The target is a phytocyanin domain-containing protein from Pentapetalae.

Target sequence: MLHQGSRFSSLMMLYAIVSLPSLMLKSEGLEHIVGDSSGWELLTNYTNWTQGREFHVGDVLVFNYNSDQHNVMQVNSTAYKDCGRDNYISLFTKGNDSVIISEAGEHWFICGVDDHCENGQKLSINVAP

Starting minibinder: QPPYLDRLFKSKKAMYAFLRYLKNFPEEEQREVFDEGIENGVINAGDSDKAWREIMKEFRRAQ

Modelled complex:
Amino acid sequence: MLHQGSRFSSLMMLYAIVSLPSLMLKSEGLEHIVGDSSGWELLTNYTNWTQGREFHVGDVLVFNYNSDQHNVMQVNSTAYKDCGRDNYISLFTKGNDSVIISEAGEHWFICGVDDHCENGQKLSINVAP
Amino acid sequence: QPPYLDRLFKSKKAMYAFLRYLKNFPEEEQREVFDEGIENGVINAGDSDKAWREIMKEFRRAQ
Repeated sequence: MLHQGSRFSSLMMLYAIVSLPSLMLKSEGLEHIVGDSSGWELLTNYTNWTQGREFHVGDVLVFNYNSDQHNVMQVNSTAYKDCGRDNYISLFTKGNDSVIISEAGEHWFICGVDDHCENGQKLSINVAP
Repeated sequence: QPPYLDRLFKSKKAMYAFLRYLKNFPEEEQREVFDEGIENGVINAGDSDKAWREIMKEFRRAQ
């Protein structure tokens, strides 16, 4: 006997079991398009954009922008206040960046290009568990 | 030499506040909003057509 027919039936069960976790990972959170149709740019008030929105762990922030003019820096509260660019948590430069919110609490983002942060291109969100 | 745009407004922050206000209007109304900004003293421009072109250049760049 060169093969085990019942073993191939077990492989089909393993395929089905492995597929289930991928399905579960896709349903947890909402996508938030930062700035909606305006995206991530200098002339949108992001404090106003956050009003009436709730953010939860598992949600996704989507930053759409002209990468020639902007970037996305995830920073701490001090760098958010001071528009500090020297120490950041994450830097995004692609022009279409998705940031998964993995923890509750406050999260901060700035544009590090030129004086954009100092002139208002910054976002602070508070994330519920 | 201060940039031309910085001479049109009392500060760079005042310029971006105006551009954010301007963004709330349809494109076809934006020149009228700009002209009111000159009349009200928000924009200090002797040549309104030059000021318009340069302000709209920055308006597009900032987005």

All structures and binding outcomes here are computed predictions, not lab measurements.

## Round 1

With K23Q+Q63R applied, binding to the target is presumably much reduced. In the starting design, Lys23 on helix 2 hydrogen-bonds to target Ser38 and Thr44 and forms a salt bridge with Glu41, while the terminal Gln63 rests against target Leu43. The variant has no reliable placement. Glutamine cannot form that salt bridge, a plausible cost, but either mutation could be responsible.

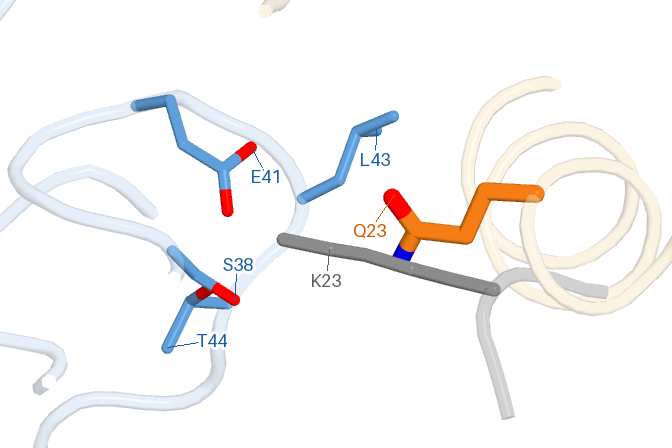
K23Q near target Ser38, Glu41, Leu43 and Thr44, with the old side chain gray, the new one orange and target residues blue. These views use one predicted model apiece and draw its polar contacts as dashes; the text counts only contacts that most of the models share.

## Round 2

R20I+K23N+Q63F in the binder likely gives a far poorer binder than the running best. Arg20, also on helix 2, normally hydrogen-bonds to the backbone of target Leu42 and Asn119 and leans on Leu43. An isoleucine side chain cannot donate those bonds, and Asn23 is short and neutral. The pose is too uncertain to show new contacts.

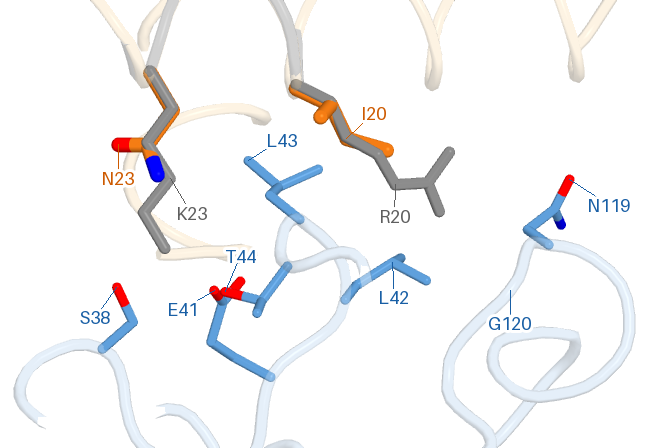
R20I and K23N, laid onto the earlier pose, near target Ser38, Glu41, Leu42, Leu43, Thr44, Asn119 and Gly120.

## Round 3

The sequence containing I43V+A62V is predicted to bind more tightly, and it becomes the running best. The binder's loop position 43 makes no lasting target contact as either residue. On helix 4, Val62 keeps what alanine had: backbone hydrogen bonds with target Leu42 and His70, and packing against Leu42 and Leu43. Binder Tyr16 loses its contact with target Leu43. Valine may fill the space by the two leucines better, though the mutations are not tested separately.

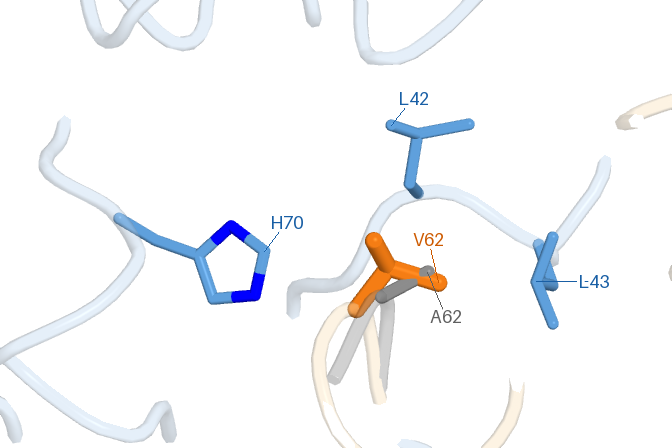
A62V beside target Leu42, Leu43 and His70.

## Round 4

The complex with the K12R+A17E+S48P variant is predicted to be tighter than the running best, so these mutations are carried forward too. On helix 2, Arg12 keeps lysine's salt bridge to target Asp115 but not its packing there. Binder positions 17 and 48 have no stable target contact before or after. Arginine's guanidinium group may pair better with the carboxylate, or the other mutations may help the fold; the contacts don't settle it.

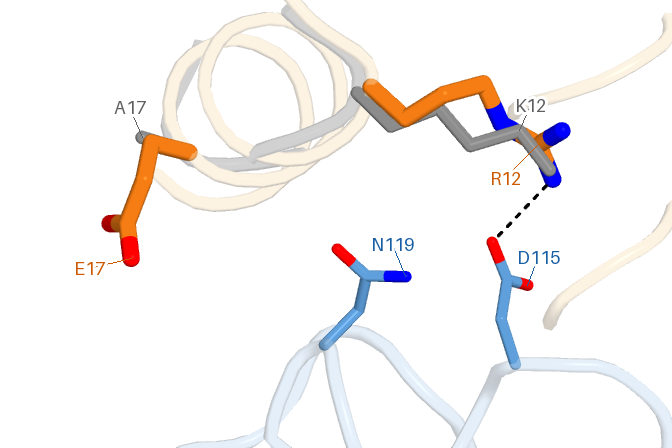
K12R and A17E, with target Asp115 and Asn119.

## Round 5

With R12L+R20H applied, binding is presumably much weaker, and no dependable pose emerges. Leucine cannot form a salt bridge with target Asp115, and histidine is probably too short to reach the backbone of target Leu42 and Asn119 as Arg20 does.

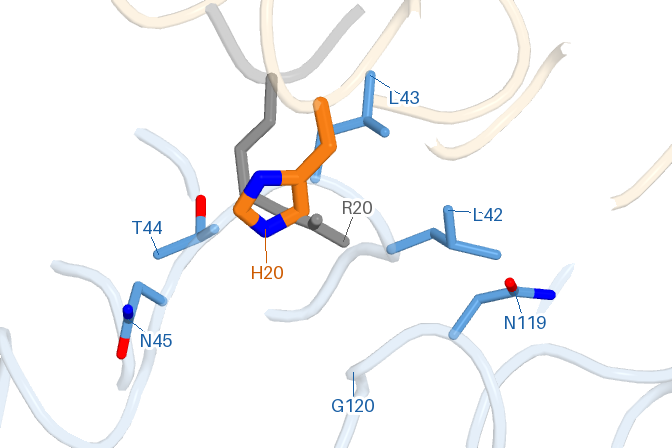
R20H with target Leu42, Leu43, Thr44, Asn45, Asn119 and Gly120.

## Round 6

R12K+R61K likely makes a poorer binder than the running best. Lys12 keeps the salt bridge to target Asp115 and packs against it. On helix 4, Arg61 both touches and hydrogen-bonds to target Gln69, whereas Lys61 only touches it. Both charges are preserved, so arginine's reach and hydrogen-bonding geometry may matter at one or both sites.

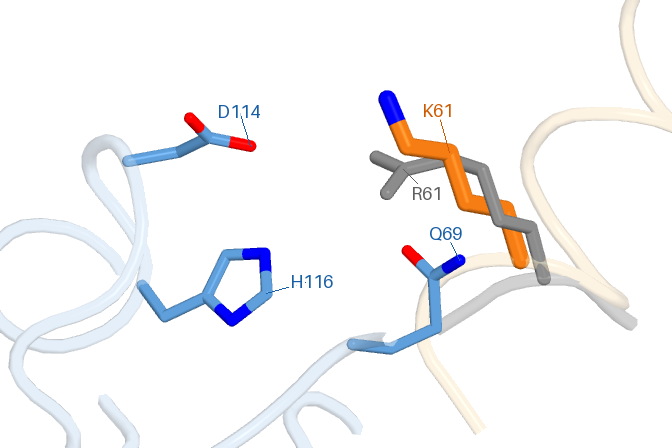
R61K with target Gln69, Asp114 and His116.

## Round 7

The sequence containing M15R+E39K+V62L is predicted to bind far more loosely. Binder positions 15 and 39 still make no regular target contact, Leu62 keeps valine's contacts, and Tyr16 even gains a hydrogen bond to target Asp115. The contacts don't explain the drop. Leucine might fit less well, or the charge changes might unsettle the fold.

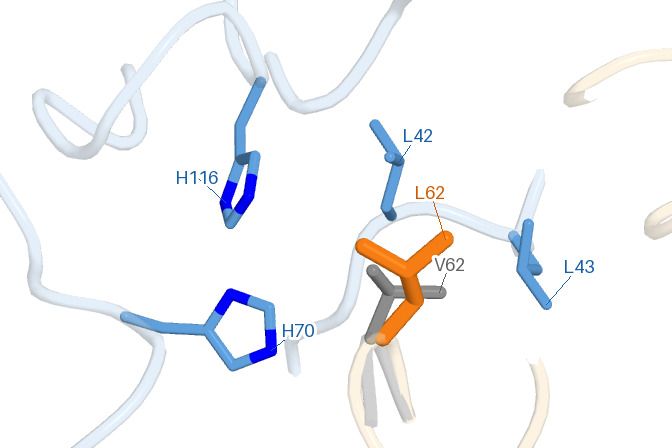
V62L with target Leu42, Leu43, His70 and His116.

## Round 8

The R12K+V62L+Q63V variant is expected to bind much less tightly than the running best, and its position on the target is unresolved. Binder residues 62 and 63 both normally lie against target Leu43, so reshaping them together may spoil the fit. A contribution from Lys12 cannot be excluded.

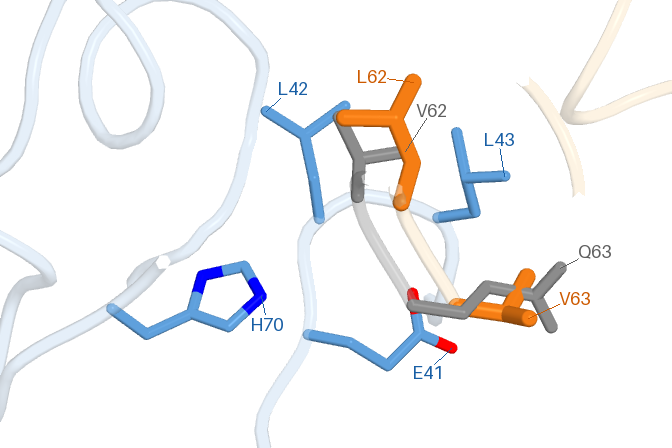
V62L and Q63V with target Glu41, Leu42, Leu43 and His70.

## Round 9

With R12N+R20G+V62H applied, predicted binding falls sharply and no trustworthy pose remains. Asn12 lacks the charge to pair with target Asp115, Gly20 has no side chain and can destabilize a helix, and His62 brings a polar ring to the spot beside target Leu42 and Leu43. Any of these could hurt.

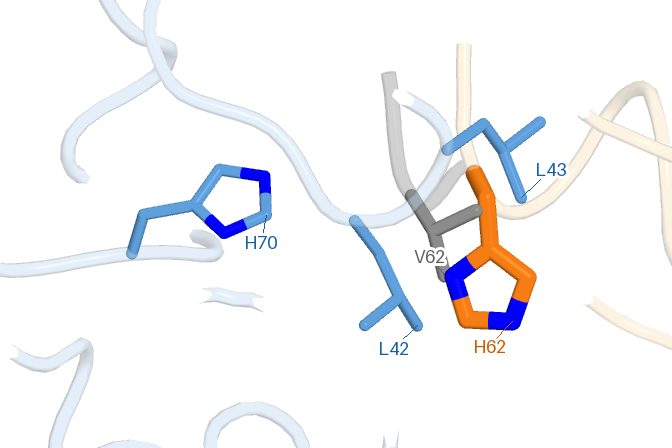
V62H with target Leu42, Leu43 and His70.

## Round 10

R12K+E54R+Q63L likely yields a much poorer binder. Lys12 keeps its salt bridge, and position 54 has no consistent target contact. Leu63 adds packing on target Glu41 and a backbone hydrogen bond to His70, while Lys23 now touches target Leu43. However, Arg20 loses its bond to the target Leu42 backbone, and Arg61 loses target Gln69 entirely. The new contacts apparently don't make up for the old ones.

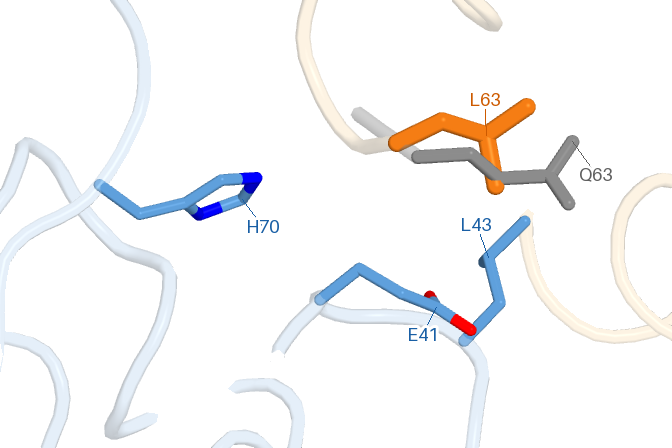
Q63L with target Glu41, Leu43 and His70.

## Round 11

The sequence containing R61K+Q63K is predicted to bind much more loosely. Lys61 again touches target Gln69 without the hydrogen bond, while Lys63 lies against target Leu43 as glutamine did. The drop exceeds that of round 6, which hints that Lys63 carries a cost the contacts don't reveal.

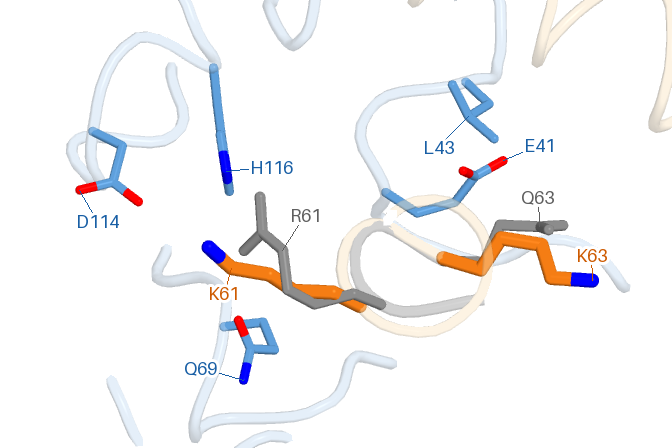
R61K and Q63K with target Glu41, Leu43, Gln69, Asp114 and His116.

## Round 12

The complex with the K13E+R20K+K23R variant is modelled as far weaker than the running best. Binder position 13 only grazes the target either way. Lys20 keeps the bond to the target Asn119 backbone but loses the one to Leu42. Arg23 keeps target Ser38 and Glu41 and gains packing on Leu43, but drops Thr44. Each swap between basic residues loses a hydrogen bond, suggesting that charge alone is not enough.

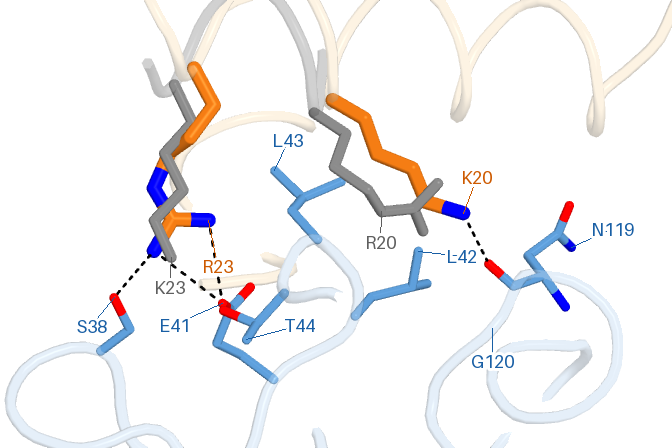
K23R and R20K with target Ser38, Glu41, Leu42, Leu43, Thr44, Asn119 and Gly120.

## Round 13

With Y16F+R61N applied, binding is presumably greatly reduced. Phe16 lies against target Leu42 and Asn119 just as tyrosine did, and Arg12 gains packing on target Asp115. The shorter Asn61 hardly reaches target Gln69. That is the more visible loss, though the missing tyrosine hydroxyl may also count.

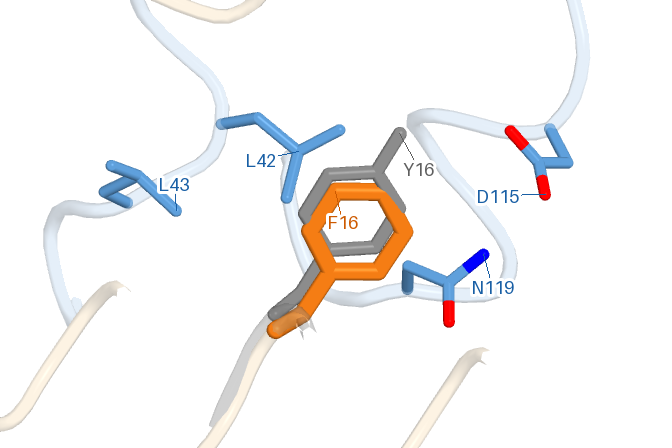
Y16F with target Leu42, Leu43, Asp115 and Asn119.

## Round 14

R61K+V62L is likely a far poorer binder than the running best. Lys61 loses the hydrogen bond to target Gln69, and Leu62 keeps valine's contacts. Tyr16 now packs against and hydrogen-bonds to target Asp115, while Arg12 loses its salt bridge there. Tyr16 also bonded to that aspartate in round 7, so Leu62 may shift how the binder sits.

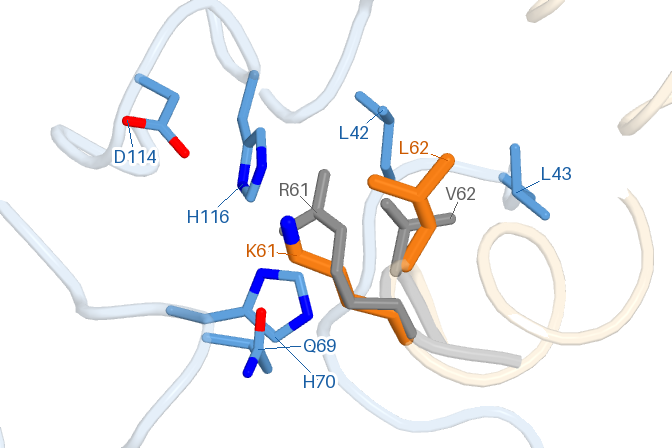
V62L and R61K with target Leu42, Leu43, Gln69, His70, Asp114 and His116.

## Round 15

The sequence containing R20K+F59Y+Q63F is expected to bind far more loosely, and it cannot be placed with confidence. All three original residues touch target Leu43. Tyr59 adds a hydroxyl near this nonpolar contact, Phe63 adds bulk, and Lys20 may again miss the target Leu42 backbone.

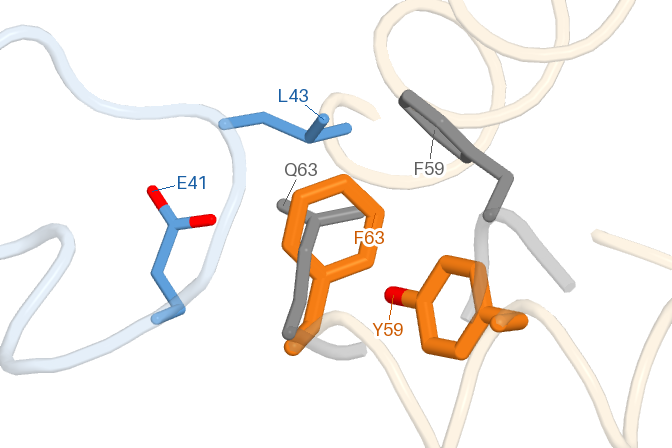
Q63F and F59Y with target Glu41 and Leu43.

## Round 16

The R61T+V62Y variant is predicted to bind much less tightly, with no clear binding mode. Threonine probably cannot reach target Gln69, and tyrosine may be too large for valine's place against target Leu42 and Leu43.

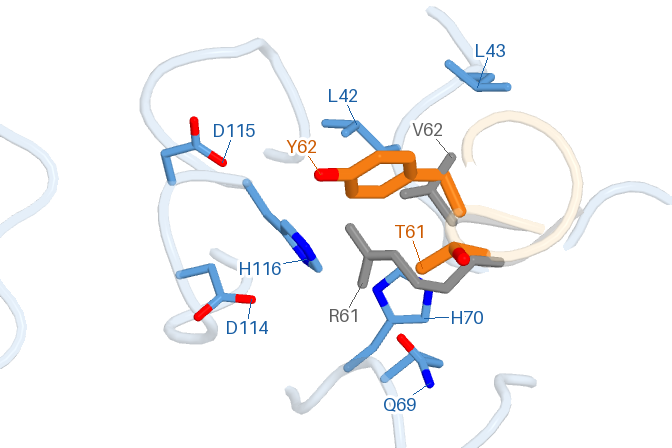
V62Y and R61T with target Leu42, Leu43, Gln69, His70, Asp114, Asp115 and His116.

## Round 17

With Y16N+R61Y applied, binding presumably drops steeply, and the pose is uncertain. Asn16 gives up the aromatic ring that covers target Leu42 and Asn119. Tyr61 is large but lacks the flexible, multi-donor side chain that arginine offers target Gln69.

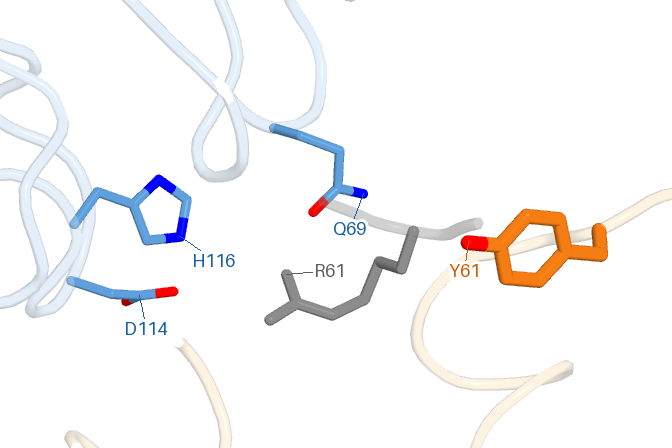
R61Y, laid onto the earlier pose, with target Gln69, Asp114 and His116.

## Round 18

L19K+Q63Y likely gives a much poorer binder, again without a reliable pose. Leu19 on helix 2 normally makes a hydrophobic contact with target Leu43, where a charged lysine would probably be costly to bury. Tyr63 may crowd the same leucine.

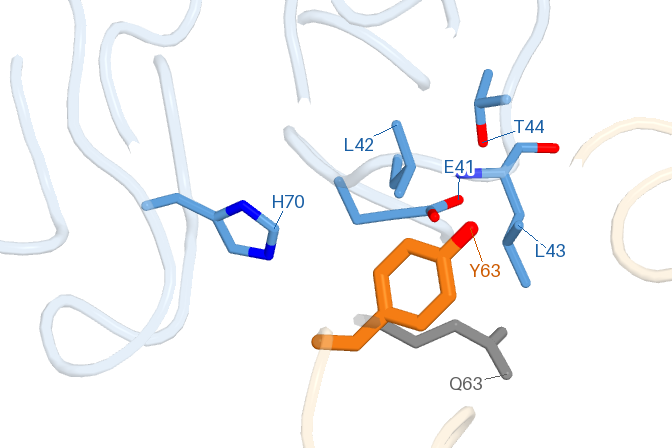
Q63Y, laid onto the earlier pose, with target Glu41, Leu42, Leu43, Thr44 and His70.

## Round 19

The sequence containing K13E+Q63E is predicted to bind much more loosely. Glu13 only brushes target Asn119. Glu63 trades packing on target Leu43 for a backbone hydrogen bond to His70, and Arg61 leaves target Gln69 for a salt bridge with Asp114. Added negative charge may suit this acidic surface poorly, and the new salt bridge does not appear to compensate.

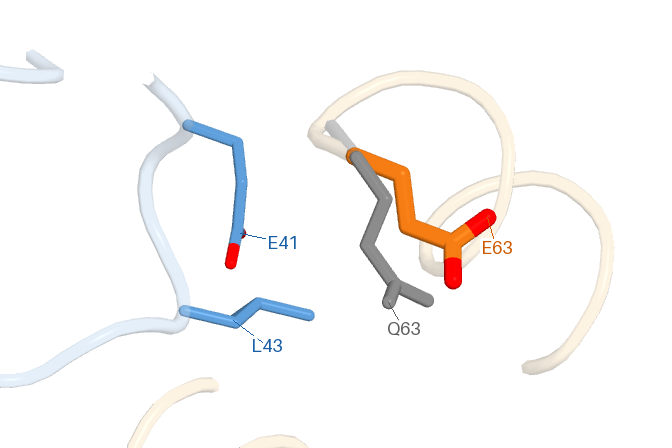
Q63E with target Glu41 and Leu43.

## What this target wants

The best design is the one from round 4, carrying K12R+A17E+I43V+S48P+A62V. It is predicted to bind far better than the start, with a confidently modelled interface.

Final sequence: QPPYLDRLFKSRKAMYEFLRYLKNFPEEEQREVFDEGIENGVVNAGDPDKAWREIMKEFRRVQ

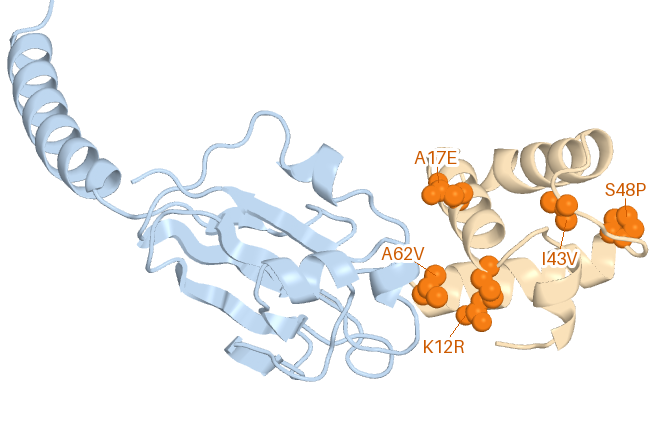
The final complex, with the target pale blue, the binder pale orange and side chains that differ from the start as orange spheres.

The predictions favor a snug, largely nonpolar cover over target Leu42 and Leu43, supplied by binder Tyr16, Leu19, Phe59 and Val62, with neutral Gln63 alongside. Position 62 seems to suit a compact hydrophobic side chain, with its backbone bonding to target Leu42 and His70.

Around that patch, they favor long, basic side chains with specific partners on the target: Arg12 for Asp115, Arg20 for the backbone of Leu42 and Asn119, Lys23 for Ser38, Glu41 and Thr44, and Arg61 for Gln69.

They disfavor shortening or neutralizing these residues, swapping their arginines and lysine for each other, putting a charge at position 19, going larger than valine at 62, and replacing Gln63. Every round combines mutations, so these single-position preferences remain inferences.